Side-chain substitutions in a minibinder against the ribonuclease P protein

The target is the protein component of ribonuclease P from Chloroflexota.

Target sequence: MKRQYRLRQNSDFQRVRREGKSNASPLMVLAFLRNKLDYSRFGFVVNKRLGKATQRNRIKRRMREATRLRTAQIKSGFDVIFIARQPINEASYSDIERFLEKLLKESELLEPGSK

Starting minibinder sequence: HKTFRELWEENEELFLEFNRKYMAEFHEELMRIVREGHAQARAEGTGGNGEFDLSDELEEQFMALDEGYRRQSIEYVERRLRQ

Predicted structure:
């Protein structure tokens, strides 16, 4: 907390700028936060309420694969978390891909000129 | 009974309108959970592979937050459809 860049000199204004955003779709929520690295990191959350371990691992694998295939197009320097929502249990892999890409695009996490 | 996904796909613009209005509050709570999970992953040395896991407690917090947000979004959209 003790940083030289702390906004103490802004005594007239106490607003701290927000660095990230969240977006929601029917199948999943995306949250992201700028990090201080030259690469992005990804998290995948499937709560125990969504199913047994086998089912949850399958959902997680599908989200990872959809993300991995797009790594070259995803901007660097962000920590990104995908959180499964209940309807993902009945989604196809291509549905998962479509909504995941849509969230990345809406969050402006795709490199300019990517497809 | 329509599912949440069916309602969303039929009324996407209204759900996006809800997100534009209320996502900032959801985001603040979500960022707290994300930061805590990130800190736990760093302490355990597991964040170097581009993924990090959340504890069971943090996962439950995510699901509760999302369930509340989902319910409020449905209520908003249904109210707007009556106008």
């Amino acid at each position: 907390m003790k940083r030289q860049y702390r906004l103490r000199q802004n005594s007239d204004f106490q607003r701290v700028r927000r660095e990230g955003k969240s977006n929601a779709s029917p199948l999943m929520v995306l949250a992201f936060l700028r990090n201080k690295l030259d690469y992005s990191r990804f998290g995948f959350v499937v709560n125990k309420r969504l199913g047994k371990a086998t089912q949850r691992n399958r959902i997680k694998r599908r989200m990872r694969e959809a993300t991995r295939l797009r790594t070259a197009q995803i901007k660097s320097g962000f920590d990104v978390i995908f959180i499964a929502r209940q309807p993902i249990n009945e989604a196809s892999y291509s549905d998962i891909e479509r909504f995941l890409e849509k969230l990345l695009k809406e969050s402006e996490l795709l490199e300019p000129g990517s497809k | 009974h329509k599912t949440f996904r069916e309602l969303w796909e039929e009324n996407e613009e209204l759900f996006l309108e809800f997100n534009r209005k209320y996502m900032a509050e959801f985001h603040e709570e979500l960022m707290r959970i994300v930061r805590e999970g990130h800190a736990q992953a760093r302490a355990e040395g597991t964040g170097g592979n581009g993924e990090f896991d959340l504890s069971d407690e943090l996962e439950e917090q995510f699901m509760a937050l999302d369930e509340g947000y989902r319910r409020q979004s449905i209520e908003y959209v249904e109210r707007r459809l009556r106008q």

All structures and outcomes here are model-based predictions, untested by experiment.

The first mutant carries G50->L in a binder loop, where glycine only grazes target G43. It would seem that the substitution leaves predicted affinity higher, and this mutant becomes the current lead. Leucine lies against target R41, F42 and D79, probably burying surface that glycine cannot reach.

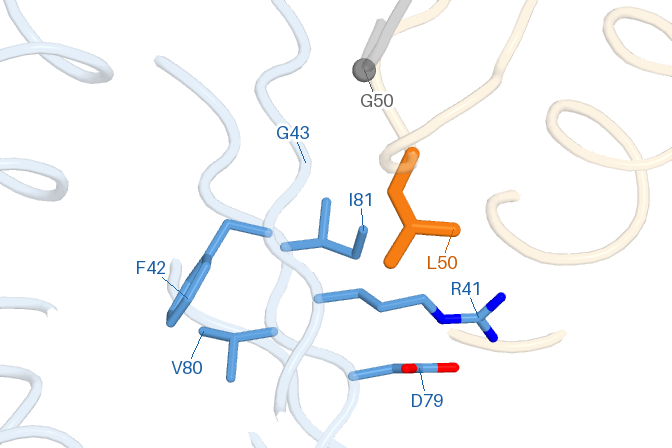
G50->L near target R41, F42, G43 and D79, with the old residue gray, the new one orange and target residues blue. Throughout, dashed lines are the polar contacts of just the one model drawn; the text counts only contacts that most of the models share.

In the same loop, N49->D replaces an asparagine that brushes target F42 and G43. This variant is no different from the current lead in predicted binding and is set aside. Aspartate forms a salt bridge with target R41, which may only repay the cost of stripping water from both charges.

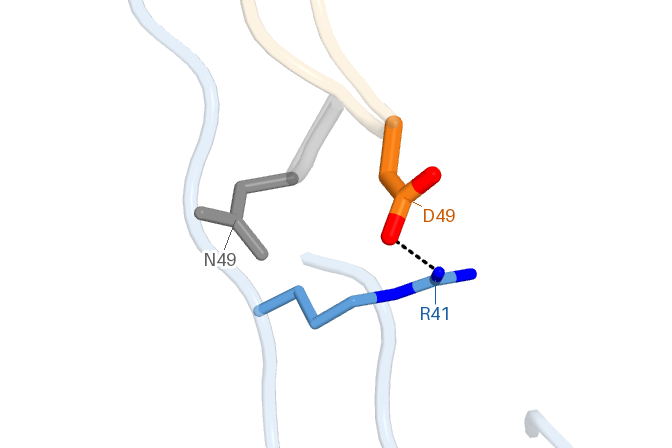
N49->D beside target R41.

W8->L alters a tryptophan in the binder's first helix that rests on target A24, S25 and P26. The substitution is worth a look because it is predicted to impair binding severely. Leucine retains only P26, and binder L16 and F52 lose their contacts with target E106 and V45, respectively. The broad indole ring apparently covers a patch too wide for leucine.

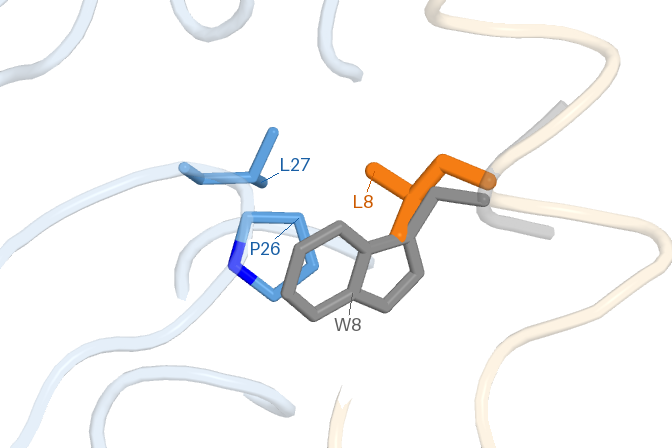
W8->L beside target P26 and L27.

Further along that helix, H27->L replaces a histidine that lies against target G20 and K21 and hydrogen-bonds to S22 and the G20 backbone. It would seem to leave computed affinity far lower. The mutant cannot be placed reliably on the target, so its contacts are unknown. Leucine's side chain cannot form hydrogen bonds, which suggests the loss of a polar anchor.

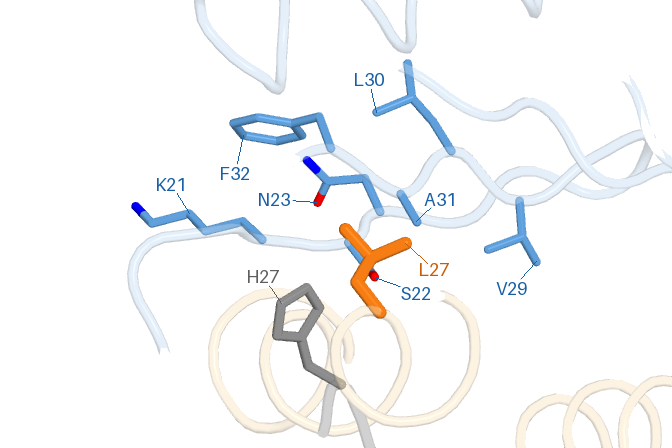
H27->L overlaid near target K21, S22, N23 and V29.

The next mutant combines L30->R in the first helix, F52->L in the strand and E59->Y in the second helix. Binder L30 touches target I83, F52 touches target V45, and E59 meets target N47 and K48, hydrogen-bonding to the latter's backbone. The variant is predicted to be a much weaker binder than the current lead. Arginine contacts target V29 and I83, leucine keeps V45 and adds backbone bonds to F44 and V46, and tyrosine trades K48 for R49. A charge among hydrophobic groups may be costly, but no single substitution can be blamed.

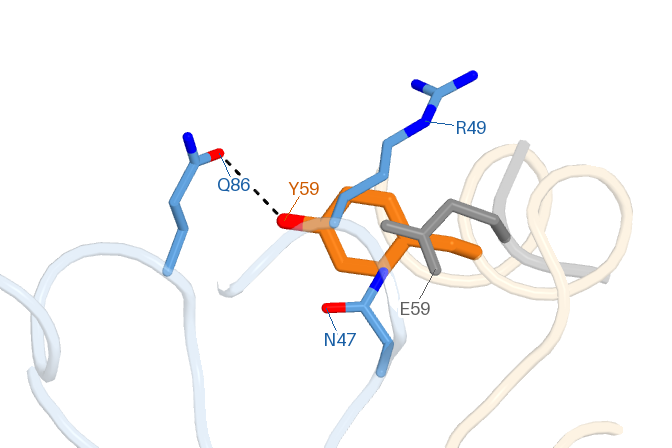
E59->Y near target N47, R49 and Q86.

W8->D, E51->Y and F62->V also come together. Binder W8 covers target A24 through P26, strand residue E51 touches target F44 and pairs with R64, and second-helix F62 meets target I83. The combination merits attention because it greatly impairs modelled binding. The binder sits differently, with aspartate making no stable contact, tyrosine against target F42, F44 and R64, and valine against V45 and I83. Losing tryptophan is a plausible cause, given W8->L, though the others may contribute.

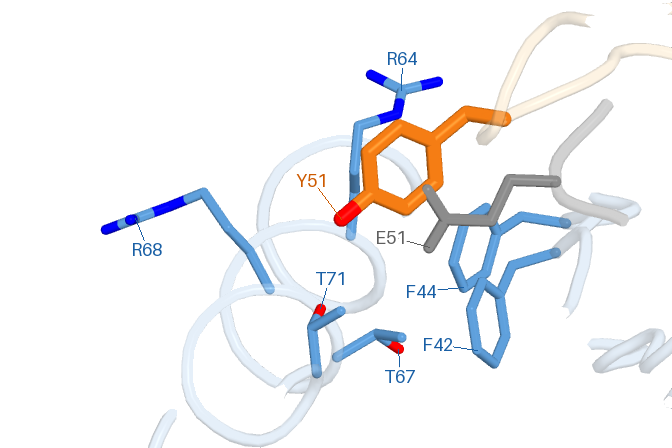
E51->Y near target F42, F44 and R64.

E51->I changes only that strand glutamate, the partner of target F44 and R64. Predicted affinity appears to end up lower. Isoleucine touches target V45 instead, while binder F52 and L54 lose their hold on it. Both the missing salt bridge and the disturbed packing probably matter.

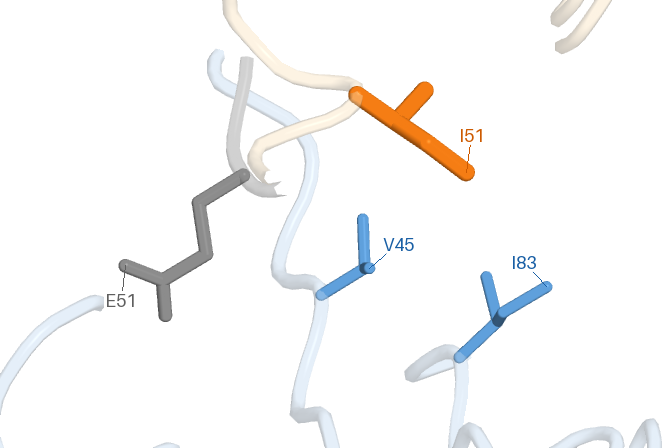
E51->I near target V45 and I83.

In the second helix, R70->Y replaces an arginine in marginal contact with target R85. The variant is expected to be a weaker binder than the current lead. Tyrosine's contact with R85 is just as marginal, so the contacts do not explain the loss.

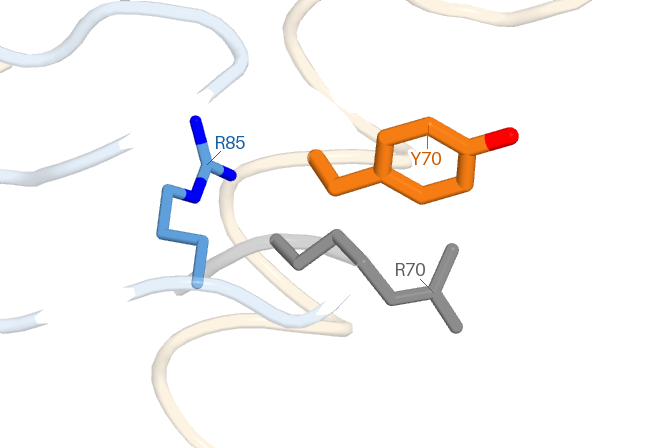
R70->Y beside target R85.

Another mutant joins R5->F and L16->H in the first helix with D66->Q in the second. Binder R5 touches target P26 and pairs with D95, close to the like-charged R98. Binder L16 rests on target E106, and D66 pairs with target R85. The set is notable because it sharply impairs predicted binding. Phenylalanine meets target P26, L27 and F99, histidine scarcely reaches E106, and glutamine hydrogen-bonds to the A84 backbone. The lost salt bridges may outweigh the new packing, although the effects cannot be separated.

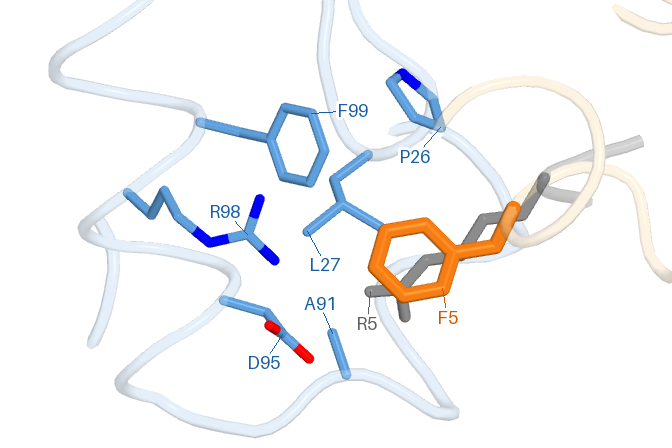
R5->F near target P26, L27, D95 and F99.

E59->S shortens the second-helix residue that lies against target N47 and K48 and bonds to the K48 backbone. It would seem to leave predicted affinity far higher, and the mutant, still carrying L50, becomes the current lead. Serine keeps those contacts, while binder F52 gains backbone hydrogen bonds to target F44 and V46, and binder E51 reaches target K60. A smaller residue may let the neighbouring strand settle against the target's strand. Such bonds also appear in the mutant containing F52->L, however, so they do not guarantee a gain.

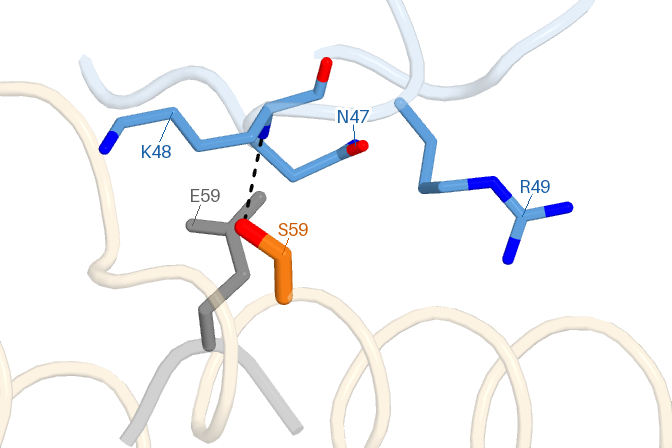
E59->S beside target N47, K48 and R49.

M23->S and R42->M in the first helix are combined with the loop reversion L50->G. Binder M23 lies along target S22, N23 and A24, and R42 bonds to the backbone of target R8, near its positive charge. Binder L50 touches target L7 and shares a backbone bond with F44. The variant is a stronger binder than the current lead in the predictions, and all three substitutions are carried forward. Serine hydrogen-bonds to the target S22 backbone, methionine only skims R8, and glycine makes backbone bonds with both L7 and F44. Added hydrogen bonding and reduced repulsion could each help, but no substitution can be credited alone.

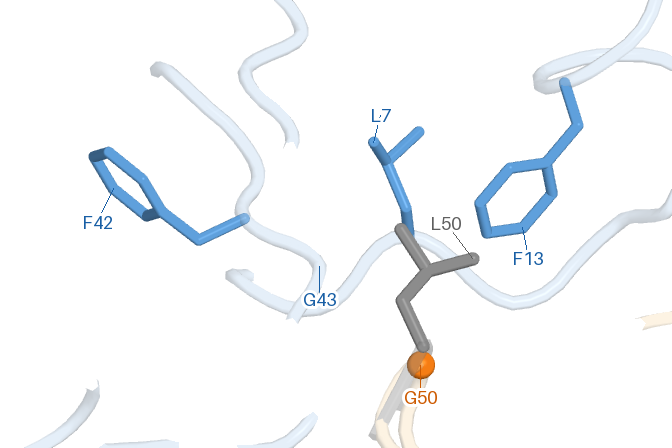
L50->G near target L7, F13, F42 and G43.

On the strand, D53->Y replaces an aspartate that touches target V46 and forms salt bridges with R56 and K60. It is worth a look because it hardly moves predicted binding, and the current lead stands. Tyrosine lies against the same residues and hydrogen-bonds to target N57 and K60, apparently offsetting the lost charge pairs.

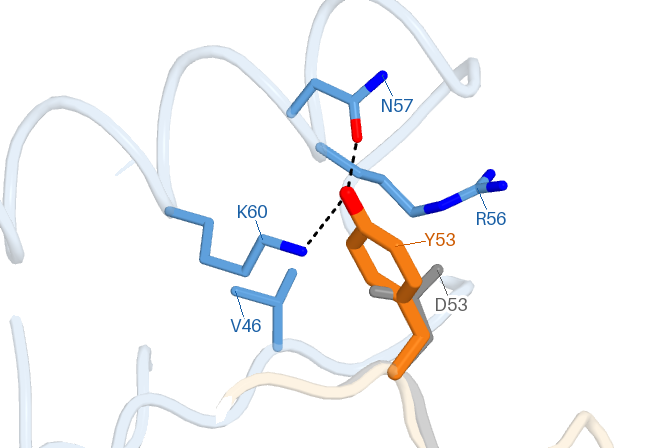
D53->Y among target V46, R56, N57 and K60.

M63->E puts a charge in the second helix, where methionine contacts target R49 and Q86. It would seem to leave computed affinity about where it was, and it is not kept. Glutamate retains R49 and exchanges Q86 for a hydrogen bond to target N47, probably an even trade.

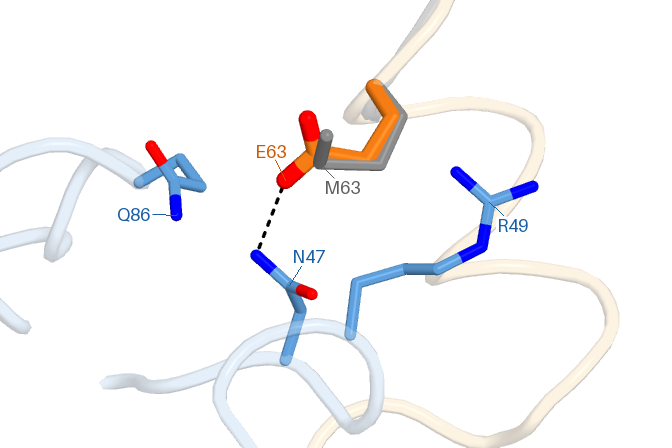
M63->E near target N47, R49 and Q86.

M63->Q gives that same neighbour of target R49 and Q86 a neutral amide. The variant is essentially no different from the current lead in modelled binding, so methionine stays. Glutamine touches only R49. All three side chains share that contact, which may be all this position needs to supply.

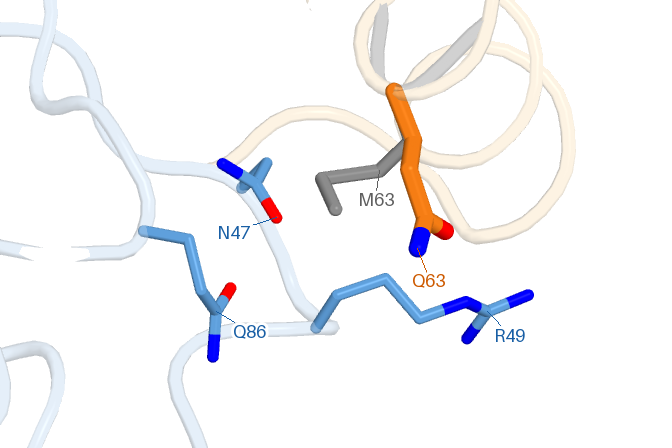
M63->Q near target N47, R49 and Q86.

One helical turn on, D66->V removes the aspartate that lies against target R85 in a salt bridge. The substitution deserves notice because it impairs predicted binding. Valine hardly reaches R85, binder F4 also loses that arginine, and binder L30 parts from target I83. The charge pair, also absent from the mutant containing D66->Q, seems to steady the surrounding packing.

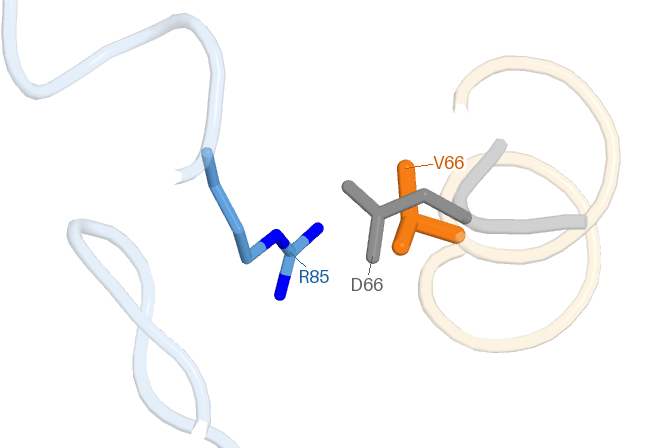
D66->V beside target R85.

L54->Y enlarges a loop residue just past the strand, where leucine touches target V45 and N47 and shares a backbone hydrogen bond with V46. The substitution appears to leave predicted affinity lower. Tyrosine keeps these contacts and adds packing against target V46 and I83, but binder R35 loses its hydrogen bonds to target N10, and binder M63 leaves target Q86. Accommodating the ring may shift the binder at the expense of distant contacts.

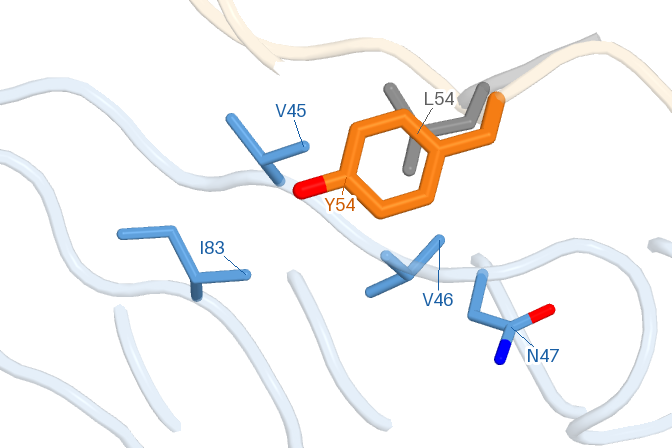
L54->Y among target V45, V46, N47 and I83.

L54->H puts a smaller, more polar ring in place of the same leucine, beside target V45, V46 and N47. This variant is predicted to be a weaker binder than the current lead. Histidine preserves the local contacts, yet binder E12 and N19 no longer rest against target K102 and N23, respectively. As with tyrosine, a flat ring may seat the binder less well than leucine does.

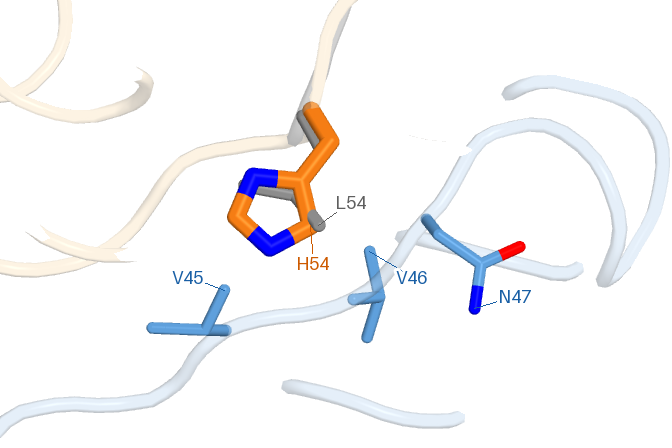
L54->H beside target V45, V46 and N47.

The best design overall carries M23->S, R42->M and E59->S, with glycine restored at position 50. It is predicted to bind far more strongly than the starting design.

Final sequence: HKTFRELWEENEELFLEFNRKYSAEFHEELMRIVREGHAQAMAEGTGGNGEFDLSDELSEQFMALDEGYRRQSIEYVERRLRQ

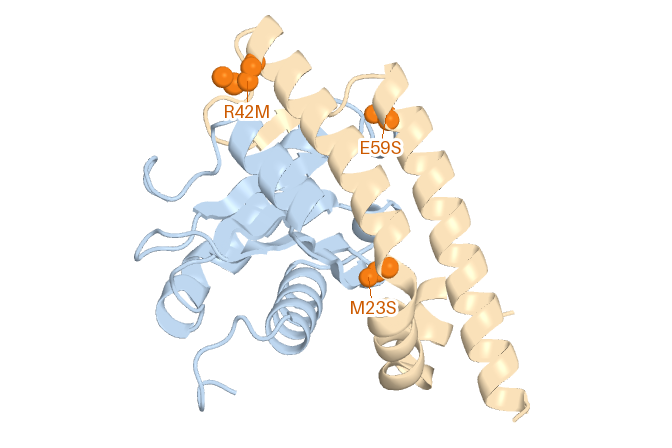
The final complex, with the target pale blue, the binder pale orange and side chains that differ from the start as orange spheres.

Against this target, the predictions favor a first helix with a broad aromatic at binder position 8, over target S25 and P26, and a hydrogen-bonding histidine at 27, beside target G20 and S22. They favor a binder strand paired with the backbone of target F44 and V46, followed by leucine at 54 and a small serine at 59, the largest gain from a single substitution. Acidic residues at binder positions 51 and 66 suit target R64 and R85. Binder S23, M42 and G50 are supported only as a set, while positions 49, 53 and 63 tolerate the alternatives tried.

The predictions disfavor shrinking binder W8, making H27, E51 or D66 aliphatic, placing tyrosine or histidine at 54 and, for unclear reasons, placing tyrosine at 70. Extra local contact is not enough to raise expected affinity, particularly when contacts elsewhere are lost.